The starting design is a 67-residue minibinder that lays two helices against a helical stretch of kinesin light chain from Rotaria sordida. The target sequence may be a single domain of that protein.

Target: MGDYSTAIETYQRALDIQEKYLPPKHSDSATSYSNFGSIYSVMGDKSKVLEYYQKAFEIQECSLPTKHPDLVTAYNDLGTIYNSMENKQKALSSYEKSFEIKLACLPANHPSFVTTYNNIDSVHQSMHDYKTALSLYEKAYEICKNNSQLIQSDETSTTYNEIGSTYHSMKDYSTALSFFEKSTRNTS

Starting binder: KLSPEKEDQIKKLIKFADVFFKFLISRFKRFRKDGKDDGDDKDDKDDIKKSIDDMEDAVDEMEKLVK

Here is the predicted structure of the unmutated complex.
């Protein structure tokens, strides 16, 4: 606990020097803000997490090409914090922007989209929008099924479990059981 | 305004501070996830203290460069 405070205070001194003596909107400042967001996430201070992730994003949006991988990460971080704060609309908007940038850089069947679909689907599932959630989970499922490097992965097991949970919520118990069984076979 | 040499040194020291701080974040995540069990691992406590000290040294050097 005292170690958190000391680490934060020391790192703040570094950030103050960056802001005073280095050019404004320097990419290293975005890294520093993201690191602050991460430590406050460990501490459970969601409003501080959002504050610092937004500061990092503002620098990255101004300084990076529109297809840069760090913007994908930045939008995912914003989506995650908005989702944890129960701001589902901003969570979806952020995750969808990450998806759009990733589509500009990768083919639509690329394995990295499994996580992207699962993030968007989890928000729709939490809003009880089961039809939309199933549609997007099925896209993730097709990627997992057709990609041997994803077989036995935690992402594949998560996808099967979430599909099963969605069918269970819709009272389609035989379909739910089929997907839950697929989830357990992938954990071996 | 800083000389280009001092700006470059400060950028390097920021990167060192980032490395130490990211290590601390990873150890604090482990502590939060495992609850109070991490409090008994002496090697983790020593590693955390050293990382804080190393980060403080880097930031102290940055402050000297801007005086």
């Amino acid at each position: 606990m005292g170690d958190y405070s000391t680490a934060i205070e020391t790192y703040q001194r570094a950030l103050d020097i960056q802001e005073k003596y280095l050019p404004p909107k320097h990419s290293d400042s975005a890294t520093s803000y993201s690191n602050f967001g991460s430590i406050y996430s460990v501490m459970g201070d969601k409003s501080k997490v959002l504050e610092y992730y937004q500061k990092a994003f503002e620098i990255q949006e101004c300084s990076l090409p529109t297809k840069h991988p760090d913007l994908v990460t930045a939008y995912n971080d914003l989506g995650t914090i908005y989702n944890s704060m129960e701001n589902k609309q901003k969570a979806l908007s952020s995750y969808e922007k990450s998806f759009e940038i990733k589509l500009a850089c990768l083919p639509a069947n690329h394995p990295s989209f499994v996580t992207t679909y699962n993030n968007i689907d989890s928000v729709h599932q939490s809003m009880h929008d089961y039809k939309t959630a199933l549609s997007l989970y099925e896209k993730a499922y097709e990627i997992c099924k057709n990609n041997s490097q994803l077989i036995q992965s935690d992402e594949t097991s998560t996808t099967y479990n979430e599909i099963g949970s969605t069918y269970h919520s819709m009272k389609d118990y035989s379909t739910a059981l089929s997907f839950f069984e697929k989830s357990t076979r992938n954990t071996s | 305004k800083l000389s280009p040499e001092k700006e470059d040194q400060i950028k390097k020291l920021i990167k060192f501070a980032d490395v130490f701080f990211k290590f601390l974040i990873s150890r604090f995540k482990r502590f939060r996830k495992d609850g109070k069990d991490d409090g008994d691992d002496k090697d983790d406590k020593d590693d955390i203290k050293k990382s804080i000290d190393d980060m403080e040294d880097a930031v102290d050097e940055m402050e000297k460069l801007v005086k």

The binder's first helix runs from the target's L22 past Y11 to I39 and V42, touching mostly through nonpolar side chains. Its second helix follows the target from D3 to Y21 and forms salt bridges with R13. Nothing here is measured in an assay: structures and binding effects alike are a model's predictions. Each step makes substitutions in the template, the best binder so far.

Q: Is weaker binding predicted with I to V at position 10 and M to S at position 62?

A: Yes, far weaker binding is predicted. In the template, I10 touches the target's I17 and L22, and M62 its A14 and I17. The variant cannot be placed reliably, so its contacts are unknown. Shrinking both side chains may uncover this nonpolar patch, though neither substitution can be blamed alone. The template stays.

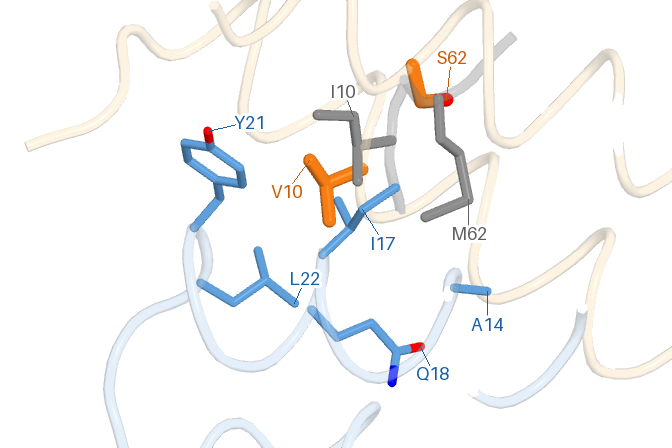
I to V at 10 and M to S at 62 near the target's A14, I17 and L22, with old side chains gray, new ones orange and target residues blue. The close-ups each come from a single predicted structure, whose polar contacts are dashed; the description keeps to bonds found in a majority of the models.

Q: Suppose F to Y at position 31 were introduced. What would happen to predicted binding?

A: Probably little change. Neither ring keeps a steady contact with the target, so the added hydroxyl seems to have nothing to offer or disturb. F31 is retained.

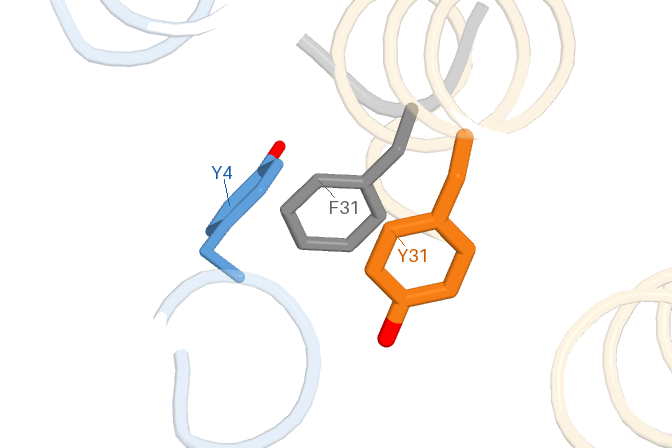
F to Y at 31, shown with the target's Y4.

Q: Should I expect I to E at position 14 with M to T at position 55 to boost binding?

A: No, expect a steep decline. E14 keeps the contact I14 has with the target's Q18 and adds hydrogen bonds to Q18 and S32. But where M55 spans the target's A7, T10 and Y11, the short T55 reaches only T10, and binder F28 and I48 lose the target's D3. The new hydrogen bonds may not repay the lost nonpolar cover and the cost of partly burying a charge. Both substitutions are dropped.

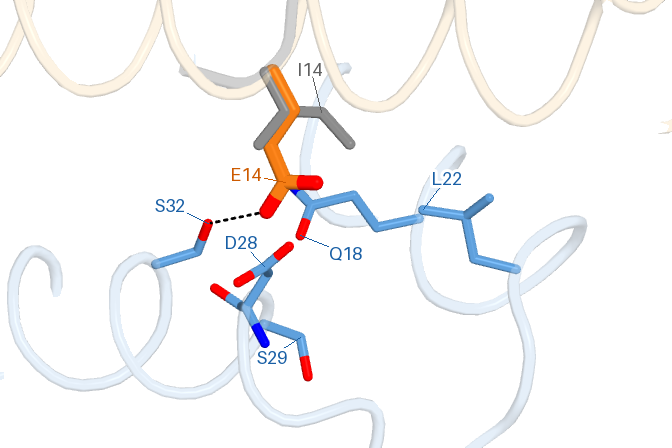
I to E at 14 beside the target's Q18, D28 and S32.

Q: Which direction does binding move with L to K at position 24 and I to M at position 25?

A: Sharply downward, the model predicts. L24 only grazes the target's A7, and K24 finds no steady partner. I25 sits against the target's N35, S38 and I39, whereas M25 meets Y4 instead. Binder K15 and D18 gain contacts, but F28 loses the target's D3 and I39, and I48 also loses D3. The pair apparently unsettles this end of the interface, and the template stands.

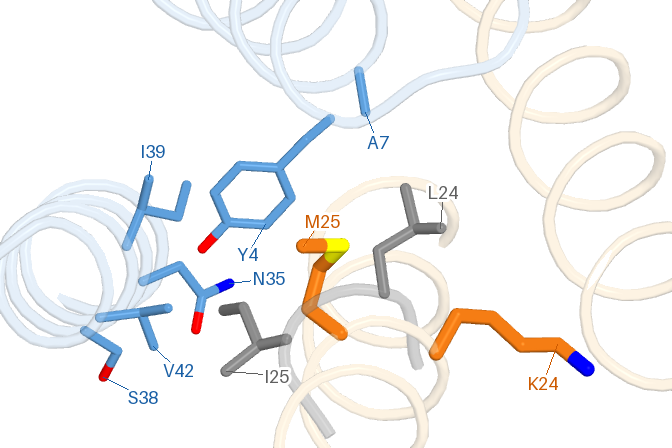
L to K at 24 and I to M at 25 among the target's Y4, A7, N35, S38 and I39.

Q: Is weaker binding expected with K to M at position 29?

A: No, comparable binding is expected. Both side chains rest against the target's V42, suggesting that the contact needs lysine's hydrocarbon stem rather than its charge. K29 stays.

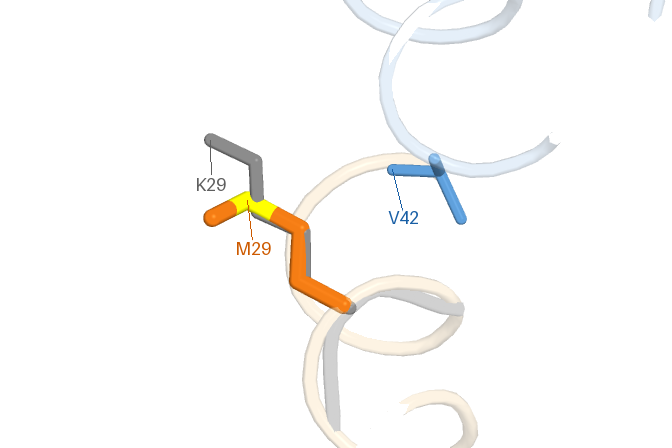
K to M at 29 beside the target's V42.

Q: Suppose position 63 went from E to D. What would predicted binding do?

A: It would probably hold steady. The shorter acid keeps the salt bridge to the target's R13 and gives up contact with its I17, which seems dispensable here. The template keeps E63.

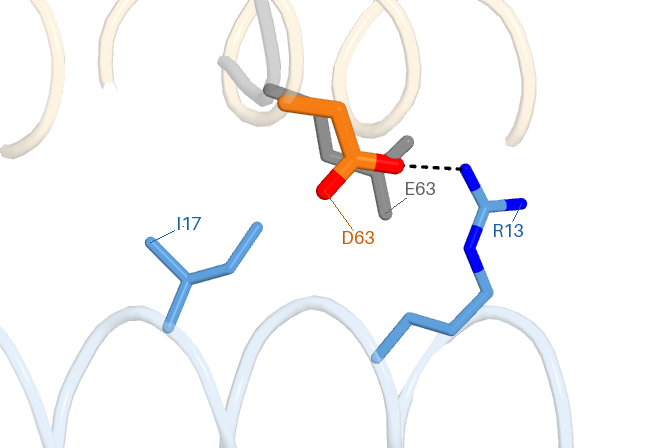
E to D at 63 with the target's R13 and I17.

Q: Should I expect a boost from K to R at position 22?

A: No, expect essentially no change. Both long, positive side chains lie against the target's N35, and arginine finds no additional partner. K22 remains.

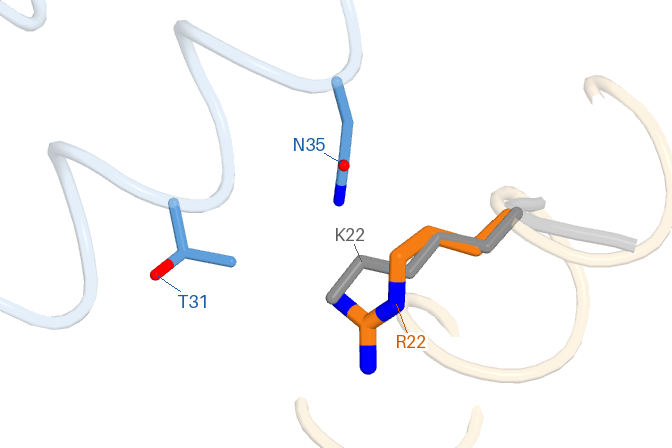
K to R at 22 near the target's T31 and N35.

Q: Which way does binding move with I to F at position 14?

A: Upward, by prediction. I14 touches only the target's Q18, while F14 also reaches its Y11 and A14. Binder D18 gains a hydrogen bond to the target's N35 as well. The broad ring plausibly fills space that isoleucine leaves open. This variant becomes the template.

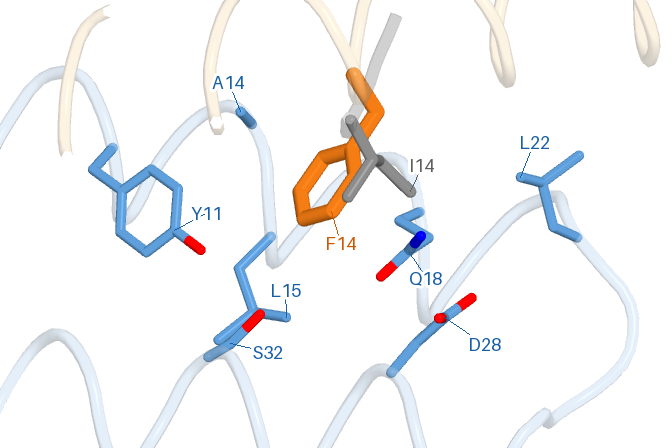
I to F at 14 among the target's Y11, A14, L15 and Q18.

Q: Is weaker binding predicted with F to L at position 28 and I to M at position 48?

A: No, similar binding is predicted. L28 keeps the phenylalanine's contacts with the target's Y4, I39 and V42 but loses D3. Position 48 also leaves D3, with methionine just brushing the target's Y4. Binder L24 gains Y4, and I52 trades the target's T6 for A7, so gains may offset losses. Neither substitution is kept.

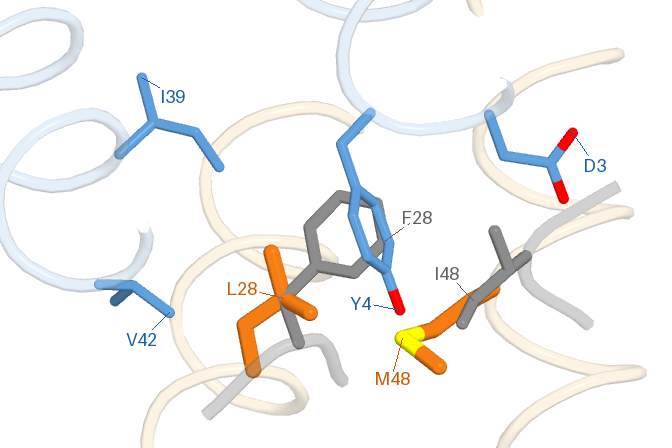
F to L at 28 and I to M at 48 around the target's D3, Y4, I39 and V42.

Q: Suppose D to M at position 18 and R to K at position 32 were introduced. What would follow?

A: Binding is predicted to improve. D18 hydrogen-bonds to the target's Y11 and N35, whereas M18 lies against its Y11 and T31. K32 keeps the arginine's contact with the target's V42 and adds a hydrogen bond to that residue's backbone. Binder F14 gains the target's D28 and A17 gains Y11, although binder K15 comes near the target's like-charged K25. More nonpolar cover around Y11 could explain the gain, but the substitutions are not tested separately. Both enter the template.

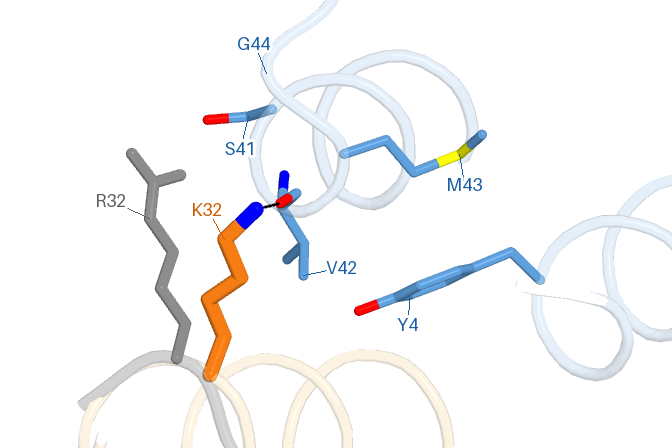
R to K at 32 near the target's S41, V42 and M43.

Q: Should I expect M to L at position 55 to strengthen binding?

A: No, expect a decline. M55 meets the target's A7, T10 and Y11, but with leucine the binder shifts. L55 lands on the target's A14 and I17, and binder I48 loses D3. As with threonine earlier, a shorter, branched side chain may lack methionine's flexible reach. M55 stays.

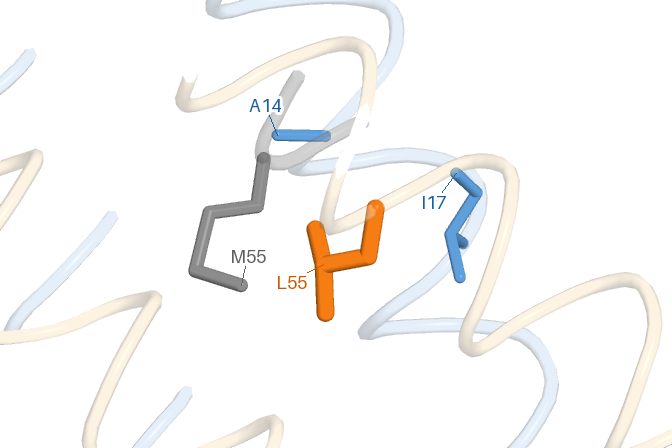
M to L at 55 with the target's A14 and I17, the old binder overlaid on the new pose.

Q: Which direction does binding take with F to H at position 14 and K to L at position 22?

A: Downward, in the model. H14 keeps the target's A14 and Q18 and hydrogen-bonds to Q18, but gives up Y11, L15 and D28. L22 of the binder scarcely reaches the target's N35, which K22 contacts. Binder A17 loses the target's Y11 and M18 loses T31, while the like-charge encounter at binder K15 disappears. A smaller, more polar ring may cover this site less well, though position 22 could contribute. The template is unchanged.

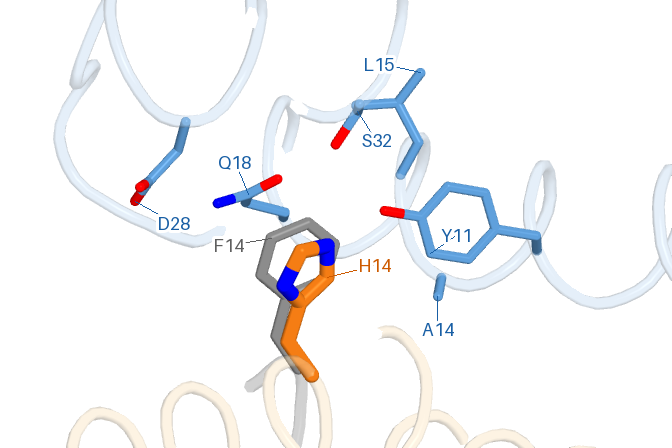
F to H at 14 among the target's Y11, A14, L15, Q18 and D28.

Q: Is weaker binding expected with I to L at position 52?

A: No, about equal binding is expected. In this template I52 touches only the target's D3, and L52 adds T6 and A7. The contacts do not explain why that brings no gain. I52 is retained.

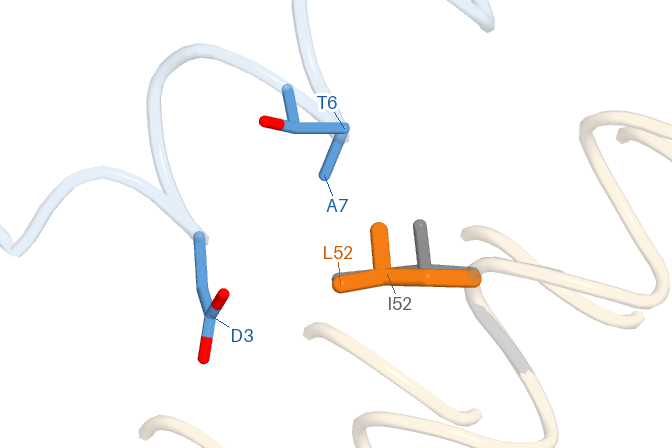
I to L at 52 beside the target's D3, T6 and A7.

Q: Suppose E to Q at position 56 and D to N at position 60 were made. What happens to predicted binding?

A: Probably very little. Q56 meets the target's T10 as E56 does, and N60 replaces the salt bridge to the target's R13 with a hydrogen bond. Neutral amides appear sufficient, perhaps because binder E63 still pairs with R13. The template keeps both acids.

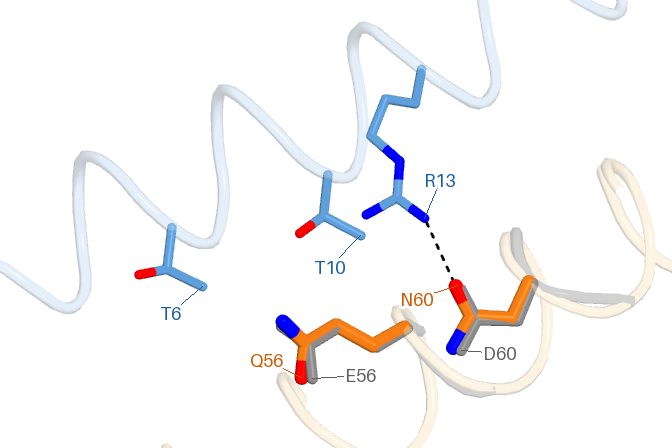
E to Q at 56 and D to N at 60 with the target's T10 and R13.

Q: Should I expect a boost from F to L at position 14 with L to T at position 24?

A: No, expect a large decline. The binder adopts a different pose. Position 14 leaves the site around the target's Y11, L15 and Q18 for Y4 and I39. Position 24, which only skims the target's A7 as leucine, now hydrogen-bonds to its Q18 and Y21 and touches D28. Losing the ring may remove an anchor, or L24 may support the binder's fold, since both variants that replace it fare badly. Neither substitution is adopted.

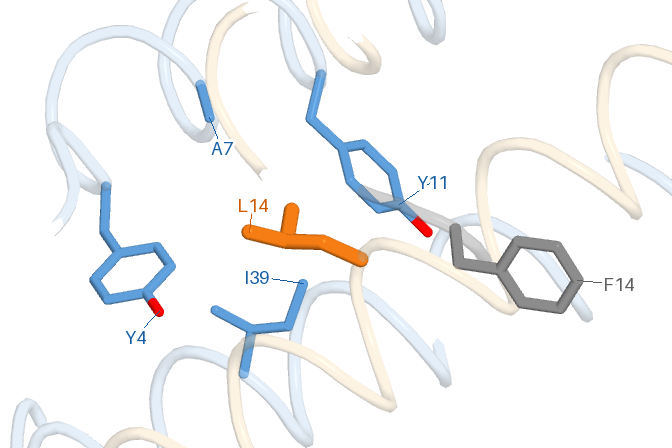
F to L at 14 with the target's Y4, Y11 and I39, the old binder overlaid on the new pose.

The best design overall carries I to F at position 14, D to M at position 18 and R to K at position 32. Its interface is modelled with confidence, and its predicted binding is far better than the starting design's.

Final binder: KLSPEKEDQIKKLFKFAMVFFKFLISRFKRFKKDGKDDGDDKDDKDDIKKSIDDMEDAVDEMEKLVK

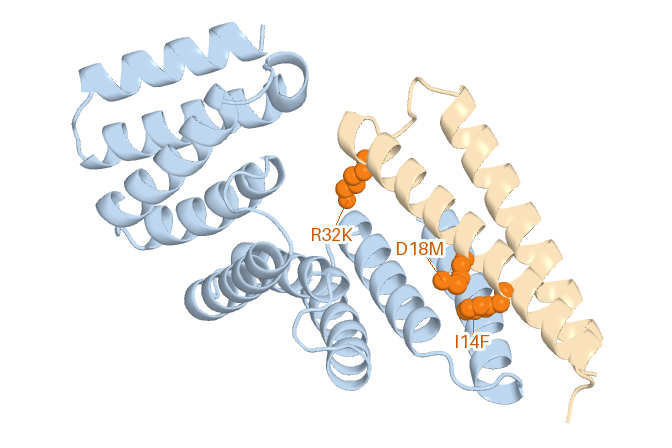
The final complex, with the target pale blue, the binder pale orange and side chains that differ from the start as orange spheres.

The predictions favor broad nonpolar cover around the target's Y11: phenylalanine at binder position 14, methionine at 55, and M18 when paired with K32. Binder F21 also lies at this center, though it is never varied. On the flanks they favor keeping I10 and M62 toward the target's A14, I17 and L22, and L24 and I25 toward its A7 and I39, with evidence only from paired substitutions.

The edges look more forgiving. Lysine or arginine serves at binder position 22, lysine or methionine at 29, and isoleucine or leucine at 52. Facing the target's R13, either acid suits position 63 and an amide is tolerated at 60. The predictions argue against shortening position 55, shrinking 10 and 62 together, or trading central nonpolar contacts for polar side chains, even ones that make new hydrogen bonds.